Student: The target is an SDR family oxidoreductase from Paenibacillus: MAFERFGRIDVLINGATYGAGYGKLGTVAAMSDEDWFKGVDGAAGTAFRCIREVLPYFEQGGGGSIVNFASMYGSVSPDPRIYGDSGANNPVNYGAGKAAVIQLTKYCAGHLSDKNIRVNCVSPGPFPNPAVQTDGAFLGELSRKTMLGRPGRAEELVGPVLLLASPASSYMTGANIVVDGGWTAW

The starting nanobody, numbered sequentially along its chain: DVQLVESGGGSVQAGGSLRLSCAASGRISSLNLVAWFRQAPGKEREFVVAIIIASGSTSYADSVKGRFTISVDNAKDTVYLQMNSLKPEDTAVYYCAAMRINLDNFDVRFYWGLGTQVTVSS

Tutor: Every structure and binding effect here is computed; none is measured.

Student: In the first trial, does Phe106Trp leave binding intact?

Tutor: Yes, and it is predicted to improve it. This CDR3 residue keeps its packing against the target's Phe69, Pro124, Phe127 and Leu157, and adds a backbone-to-backbone hydrogen bond with Ala16. The binder shifts, gaining contacts elsewhere, although its Asp104 loses a hydrogen bond to target Asn129. The larger ring probably suits this hydrophobic site. This becomes the running best.

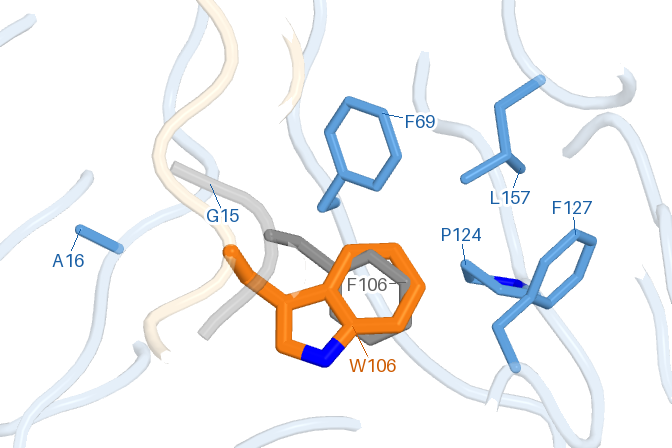
Phe106Trp near the target's Ala16, Phe69 and Phe127, with the old side chain gray, the new one orange and target residues blue. Only one of the repeated predictions is pictured each time, with dashes for its possible hydrogen bonds; the text goes by what most predictions agree on, which may be fewer bonds.

Student: With Leu33Ala + Leu103Arg, is binding tightened or loosened?

Tutor: Greatly loosened, by the look of the prediction. In CDR1, alanine keeps the target's Val158 but no longer reaches Leu162. In CDR3, Arg103 trades packing against target Asn129 for a hydrogen bond to the Pro128 backbone, and the binder's Asp104 regains its bond. Those polar gains apparently cannot replace two leucines.

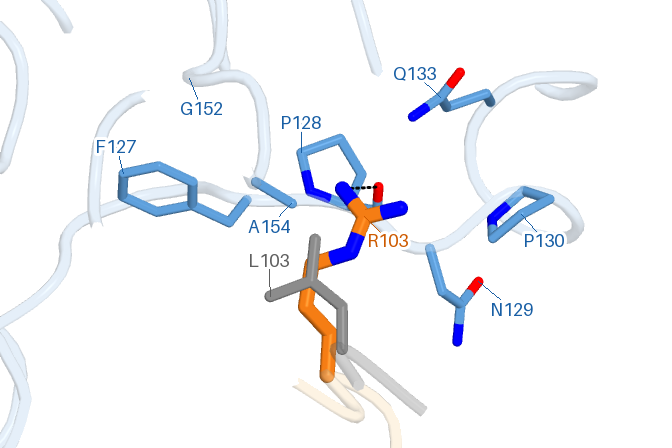
Leu103Arg beside the target's Phe127, Pro128, Asn129 and Ala154.

Student: Would Asn32Thr + Asn105Arg strengthen the binder's grip?

Tutor: No, the modelled grip weakens. Both asparagines only graze the target, Asn32 in CDR1 at Ala154 and Val158, and Asn105 in CDR3 at Gly15, Ala16 and Thr17. Their replacements touch even less, and the binder's Trp106 loses its backbone hydrogen bond, which may account for the decline.

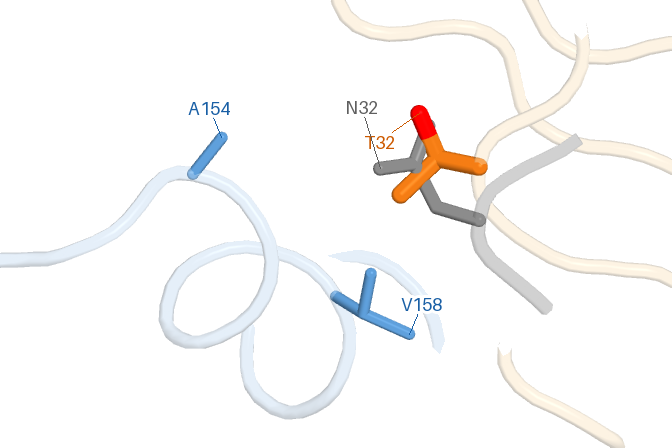
Asn32Thr near the target's Ala154 and Val158.

Student: Characterise the binding outcome of Asn105Gln.

Tutor: Severely impaired binding is predicted. Glutamine is just one methylene longer, yet makes no lasting target contact, and its neighbour Trp106 again loses the bond to target Ala16. I infer that asparagine helps shape the loop.

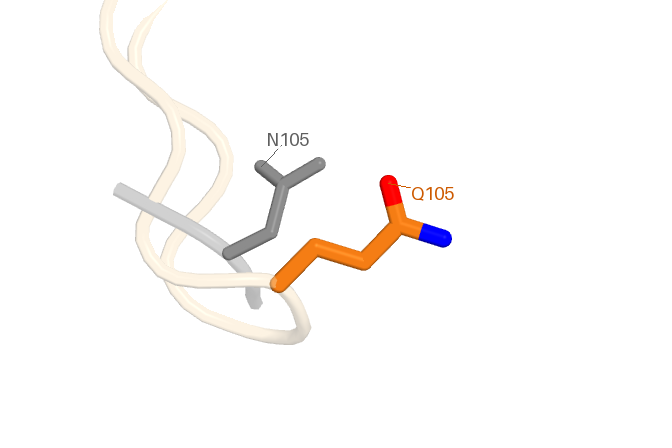
Asn105Gln, with no target residue close enough to draw.

Student: Does Ile101Val + Asp104Arg strengthen the binder's hold?

Tutor: No, computed binding gets weaker. The shorter Val101 in CDR3 retains the target's Ala154 but loses Leu157. Asp104 brushes target Asn129 and Pro130, while arginine brushes only Asn129. Either lost packing or the reversed charge could be responsible.

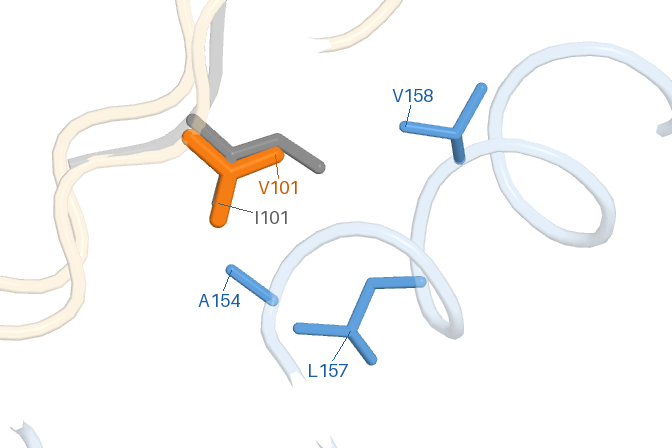
Ile101Val near the target's Ala154, Leu157 and Val158.

Student: Does Leu33Met + Ala54Lys leave binding intact?

Tutor: Yes, and predicted binding improves. Methionine rests against the target's Val158 and Leu162, as leucine does, and position 54 in CDR2 has no consistent contact with either side chain. The contacts don't explain the gain, so both mutations enter the running best with neither singled out.

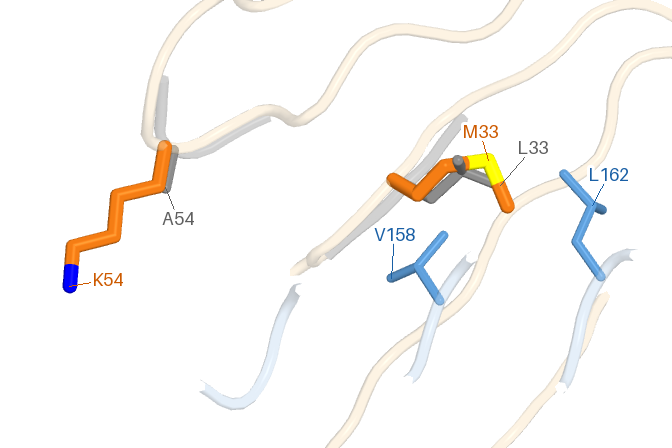
Leu33Met + Ala54Lys, shown with the target's Val158 and Leu162.

Student: Is binding tightened or loosened with Ile52Phe + Leu103Phe?

Tutor: Sharply loosened, going by the model. Phe52 in CDR2 still meets the target's Glu155 and Val158, and Phe103 adds Leu157 to leucine's partners, Phe127, Asn129 and Ala154. However, the binder's Ile101 loses Ala154 and its framework Phe37 loses Ser166. The bulky rings may disturb the surrounding fit.

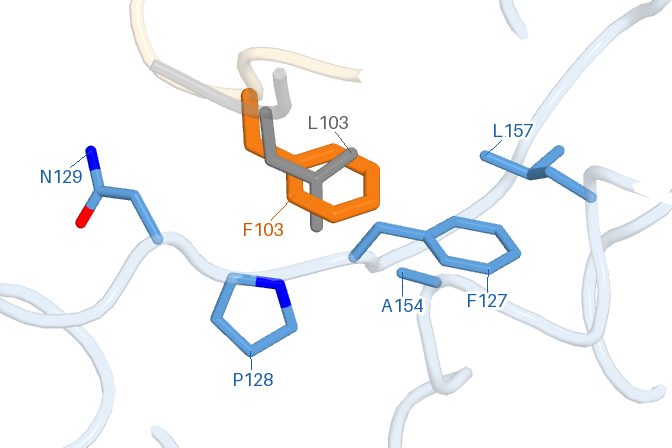
Leu103Phe among the target's Phe127, Asn129, Ala154 and Leu157.

Student: Would Ile52Val + Asn105His strengthen the grip?

Tutor: No, it is expected to weaken it. Valine keeps the target's Glu155 but loses Val158, and histidine skims only target Gly15. The binder's framework Trp112 also loses a hydrogen bond to target Asp10. The mutations' separate costs are unknown.

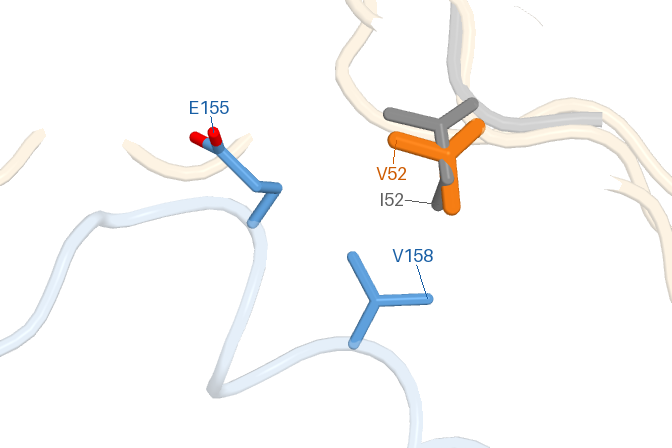
Ile52Val beside the target's Glu155 and Val158.

Student: How would you characterise Asp104Pro?

Tutor: Impaired binding, as computed. Proline only brushes the target's Asn129, and the binder's adjacent Leu103 stops packing against that residue. Proline restricts the backbone, so it plausibly bends the loop away from its preferred shape.

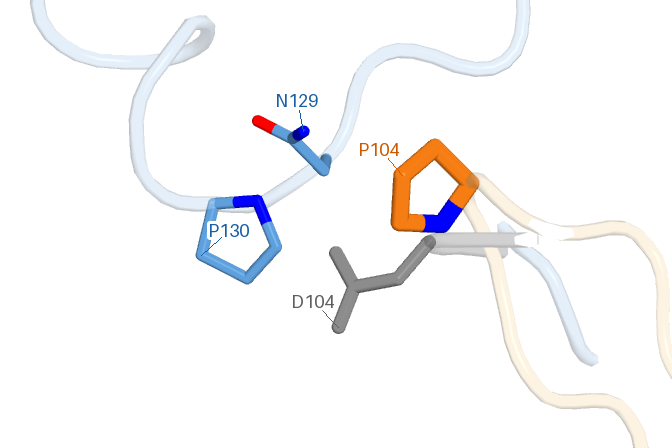
Asp104Pro near the target's Asn129 and Pro130.

Student: Does Asp104Leu + Val108Tyr strengthen the hold?

Tutor: No, predicted binding gets much weaker. Leu104 now packs against the target's Asn129 and Pro130, while Tyr108, also in CDR3, keeps Phe69 and exchanges Ile13 for Gly15 and Leu157. The binder shifts: its Trp106 loses Phe69 and Pro124, and its Met99 loses Leu162. Tyrosine may be crowding the tryptophan's site.

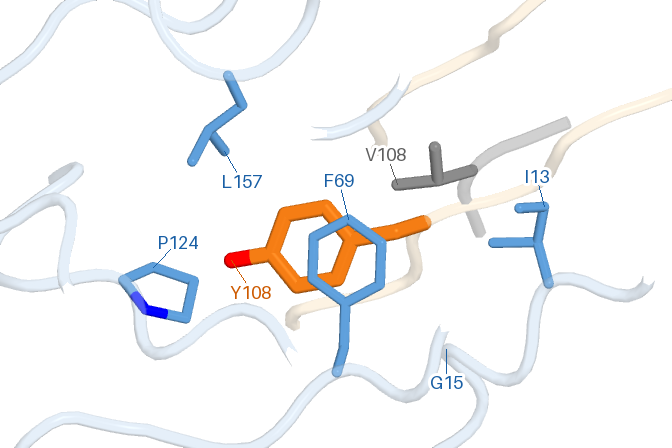
Val108Tyr near the target's Ile13, Gly15, Phe69 and Leu157.

Student: Does Trp106Tyr + Val108Leu leave binding intact?

Tutor: No, it badly impairs modelled binding. Leu108 keeps valine's partners, the target's Ile13 and Phe69, but Tyr106 loses the hydrophobic site and backbone bond, merely skimming nearby loops. Since phenylalanine does pack there, tyrosine's hydroxyl may be unwelcome, or the larger leucine may obstruct the ring.

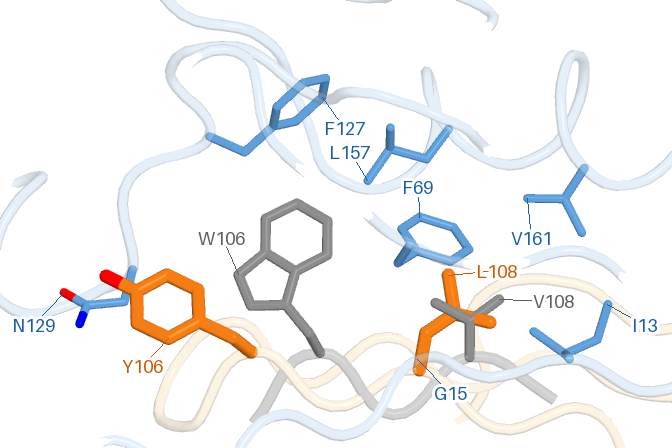
Trp106Tyr + Val108Leu near the target's Ile13, Phe69, Phe127 and Leu157.

Student: With Met99Phe, is binding tightened or loosened?

Tutor: Much loosened, the prediction suggests. In CDR3, Met99 lies against the target's helical Val158, Val161 and Leu162; phenylalanine loses Leu162. The binder's Phe37, Ile101 and Trp112 each lose a contact too, as if the rigid ring props the surfaces apart.

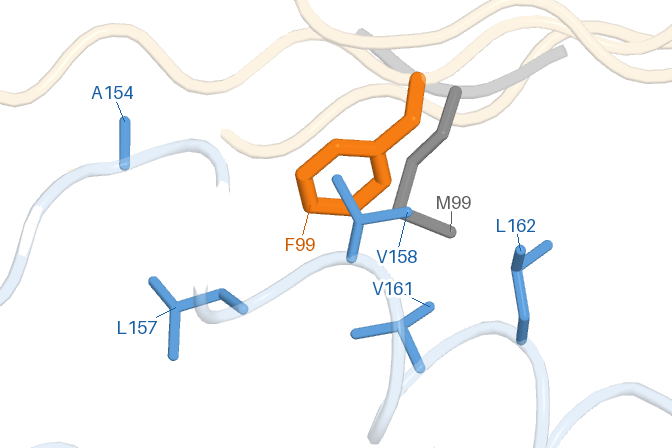
Met99Phe beside the target's Val158, Val161 and Leu162.

Student: Would Ile101Leu + Arg109His strengthen the grip?

Tutor: No, the computed grip weakens greatly. Leu101 keeps the target's Leu157 but loses Ala154, and the binder's Met99 loses Leu162. Position 109 in CDR3 only swaps a glancing touch on target Ile13 for one on Met1. Isoleucine's branching may matter, though histidine could contribute.

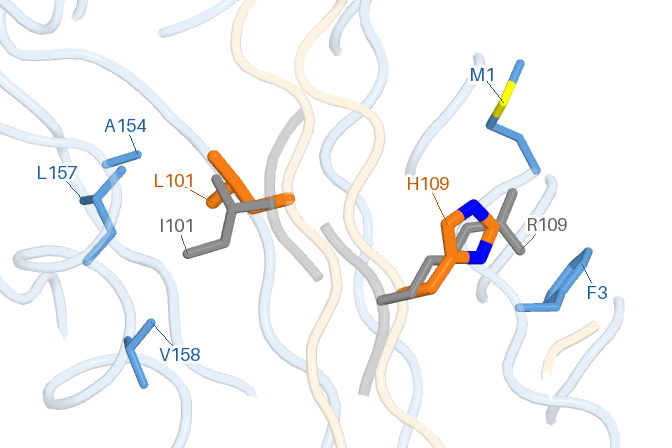
Ile101Leu + Arg109His, shown with the target's Met1, Ala154 and Leu157.

Student: Characterise the outcome of Asn32Tyr.

Tutor: Heavily impaired predicted binding, with no reliable placement of the binder. Asparagine sits lightly against the target's Ala154 and Val158, so there may be no room for a ring, but there are no trustworthy new contacts to confirm that.

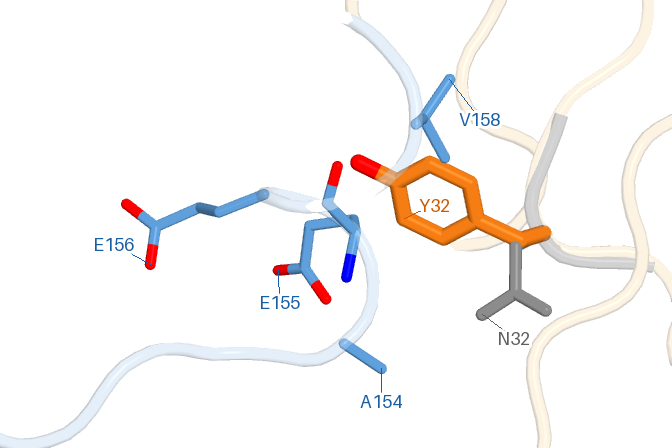
Asn32Tyr laid onto the earlier design's pose, near the target's Ala154, Glu155 and Val158.

Student: Does Asp104Asn + Trp106Gln strengthen the hold?

Tutor: No, binding is expected to be far weaker. Asn104 keeps aspartate's faint contacts. Gln106 hydrogen-bonds to the target's Tyr94 but gives up all of tryptophan's interactions, and the binder's Phe37 and Trp112 lose contacts. A polar amide is probably a poor substitute for a broad ring.

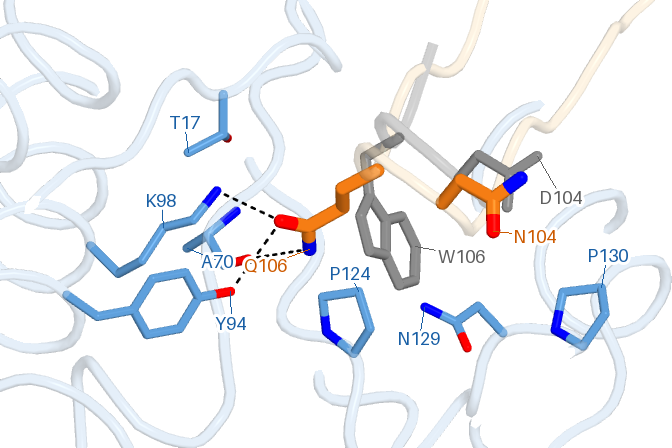
Asp104Asn + Trp106Gln near the target's Tyr94, Pro124, Asn129 and Pro130.

Student: Does Ile52Leu + Ile101Arg leave binding intact?

Tutor: No, predicted binding suffers severely, and the binder's position becomes uncertain. Both isoleucines pack against the target's helical stretch from Ala154 to Val158. Arginine would bring charge against its nonpolar Ala154 and Leu157, a plausible but unconfirmed cause.

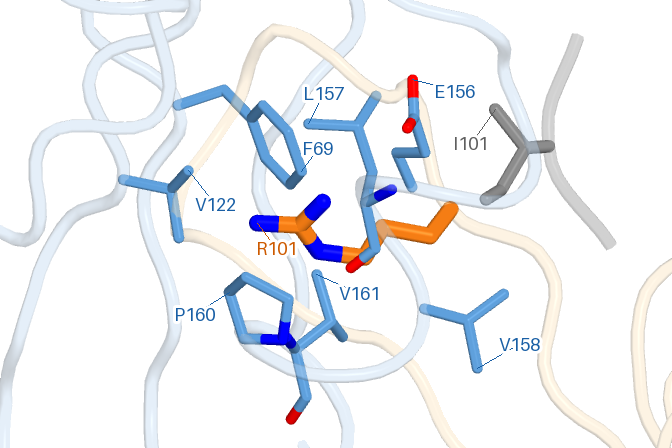
Ile101Arg laid onto the earlier design's pose, near the target's Leu157, Val158 and Val161.

Student: With Met99Ile + Tyr111Arg, is binding tightened or loosened?

Tutor: Tightened, according to the model. Ile99 keeps the target's Val158, Val161 and Leu162, while position 111 in CDR3 has no stable contact before or after. The binder's Ile52 even loses Val158, so the contacts leave the gain unexplained. Both mutations join the running best.

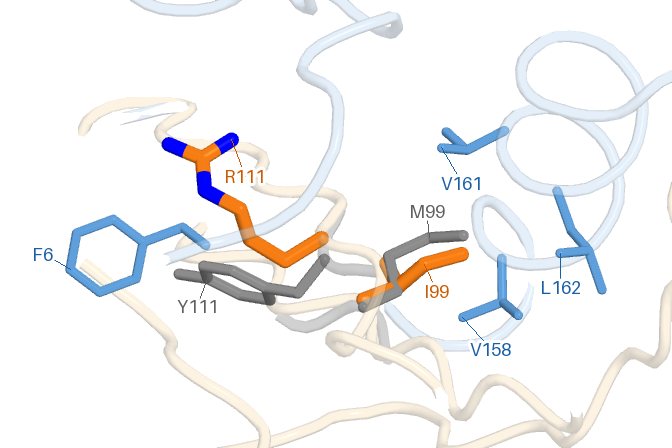
Met99Ile + Tyr111Arg, shown with the target's Phe6, Val158, Val161 and Leu162.

Student: Which design is best overall?

Tutor: The one carrying Leu33Met + Ala54Lys + Met99Ile + Phe106Trp + Tyr111Arg, predicted to bind far better than the start, with a confidently modelled interface: DVQLVESGGGSVQAGGSLRLSCAASGRISSLNMVAWFRQAPGKEREFVVAIIIKSGSTSYADSVKGRFTISVDNAKDTVYLQMNSLKPEDTAVYYCAAIRINLDNWDVRFRWGLGTQVTVSS

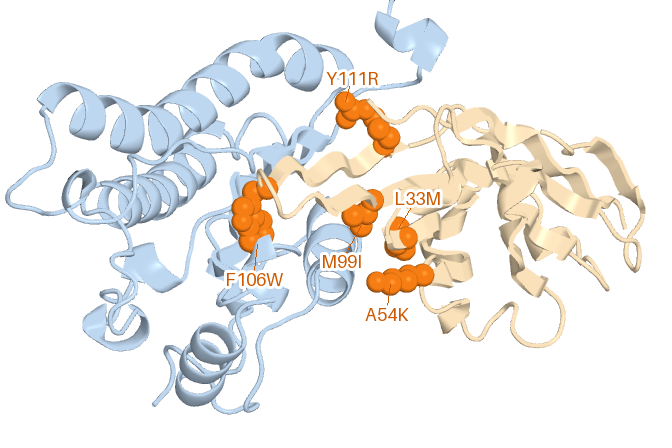
The final complex, with the target pale blue, the binder pale orange and side chains differing from the start as orange spheres.

Student: What does this target want from a binder?

Tutor: The predictions favor a closely fitted hydrophobic surface, mostly from CDR3. They favor tryptophan at binder position 106, against the target's Phe69, Pro124, Phe127 and Leu157, with a backbone bond to Ala16. Around it they favor aliphatic side chains: Ile101 and Leu103 at target Ala154, Val108 at Ile13 and Phe69, Ile99 and Met33 at Val158 and Leu162, and Ile52 at Glu155. The binder's Phe37 and Phe110 extend this surface, and its Trp112 bonds to target Asp10.

They also favor keeping the binder's Asn32, Asp104 and Asn105, despite their light contacts. Avoid rings at 32 and 99, proline at 104 and glutamine at 105. Less certainly, since these come from paired mutations, avoid polar replacements at 106 and shortening, enlarging or charging the aliphatic side chains. The added charges in the best design, Lys54 and Arg111, both lie outside the packed interface.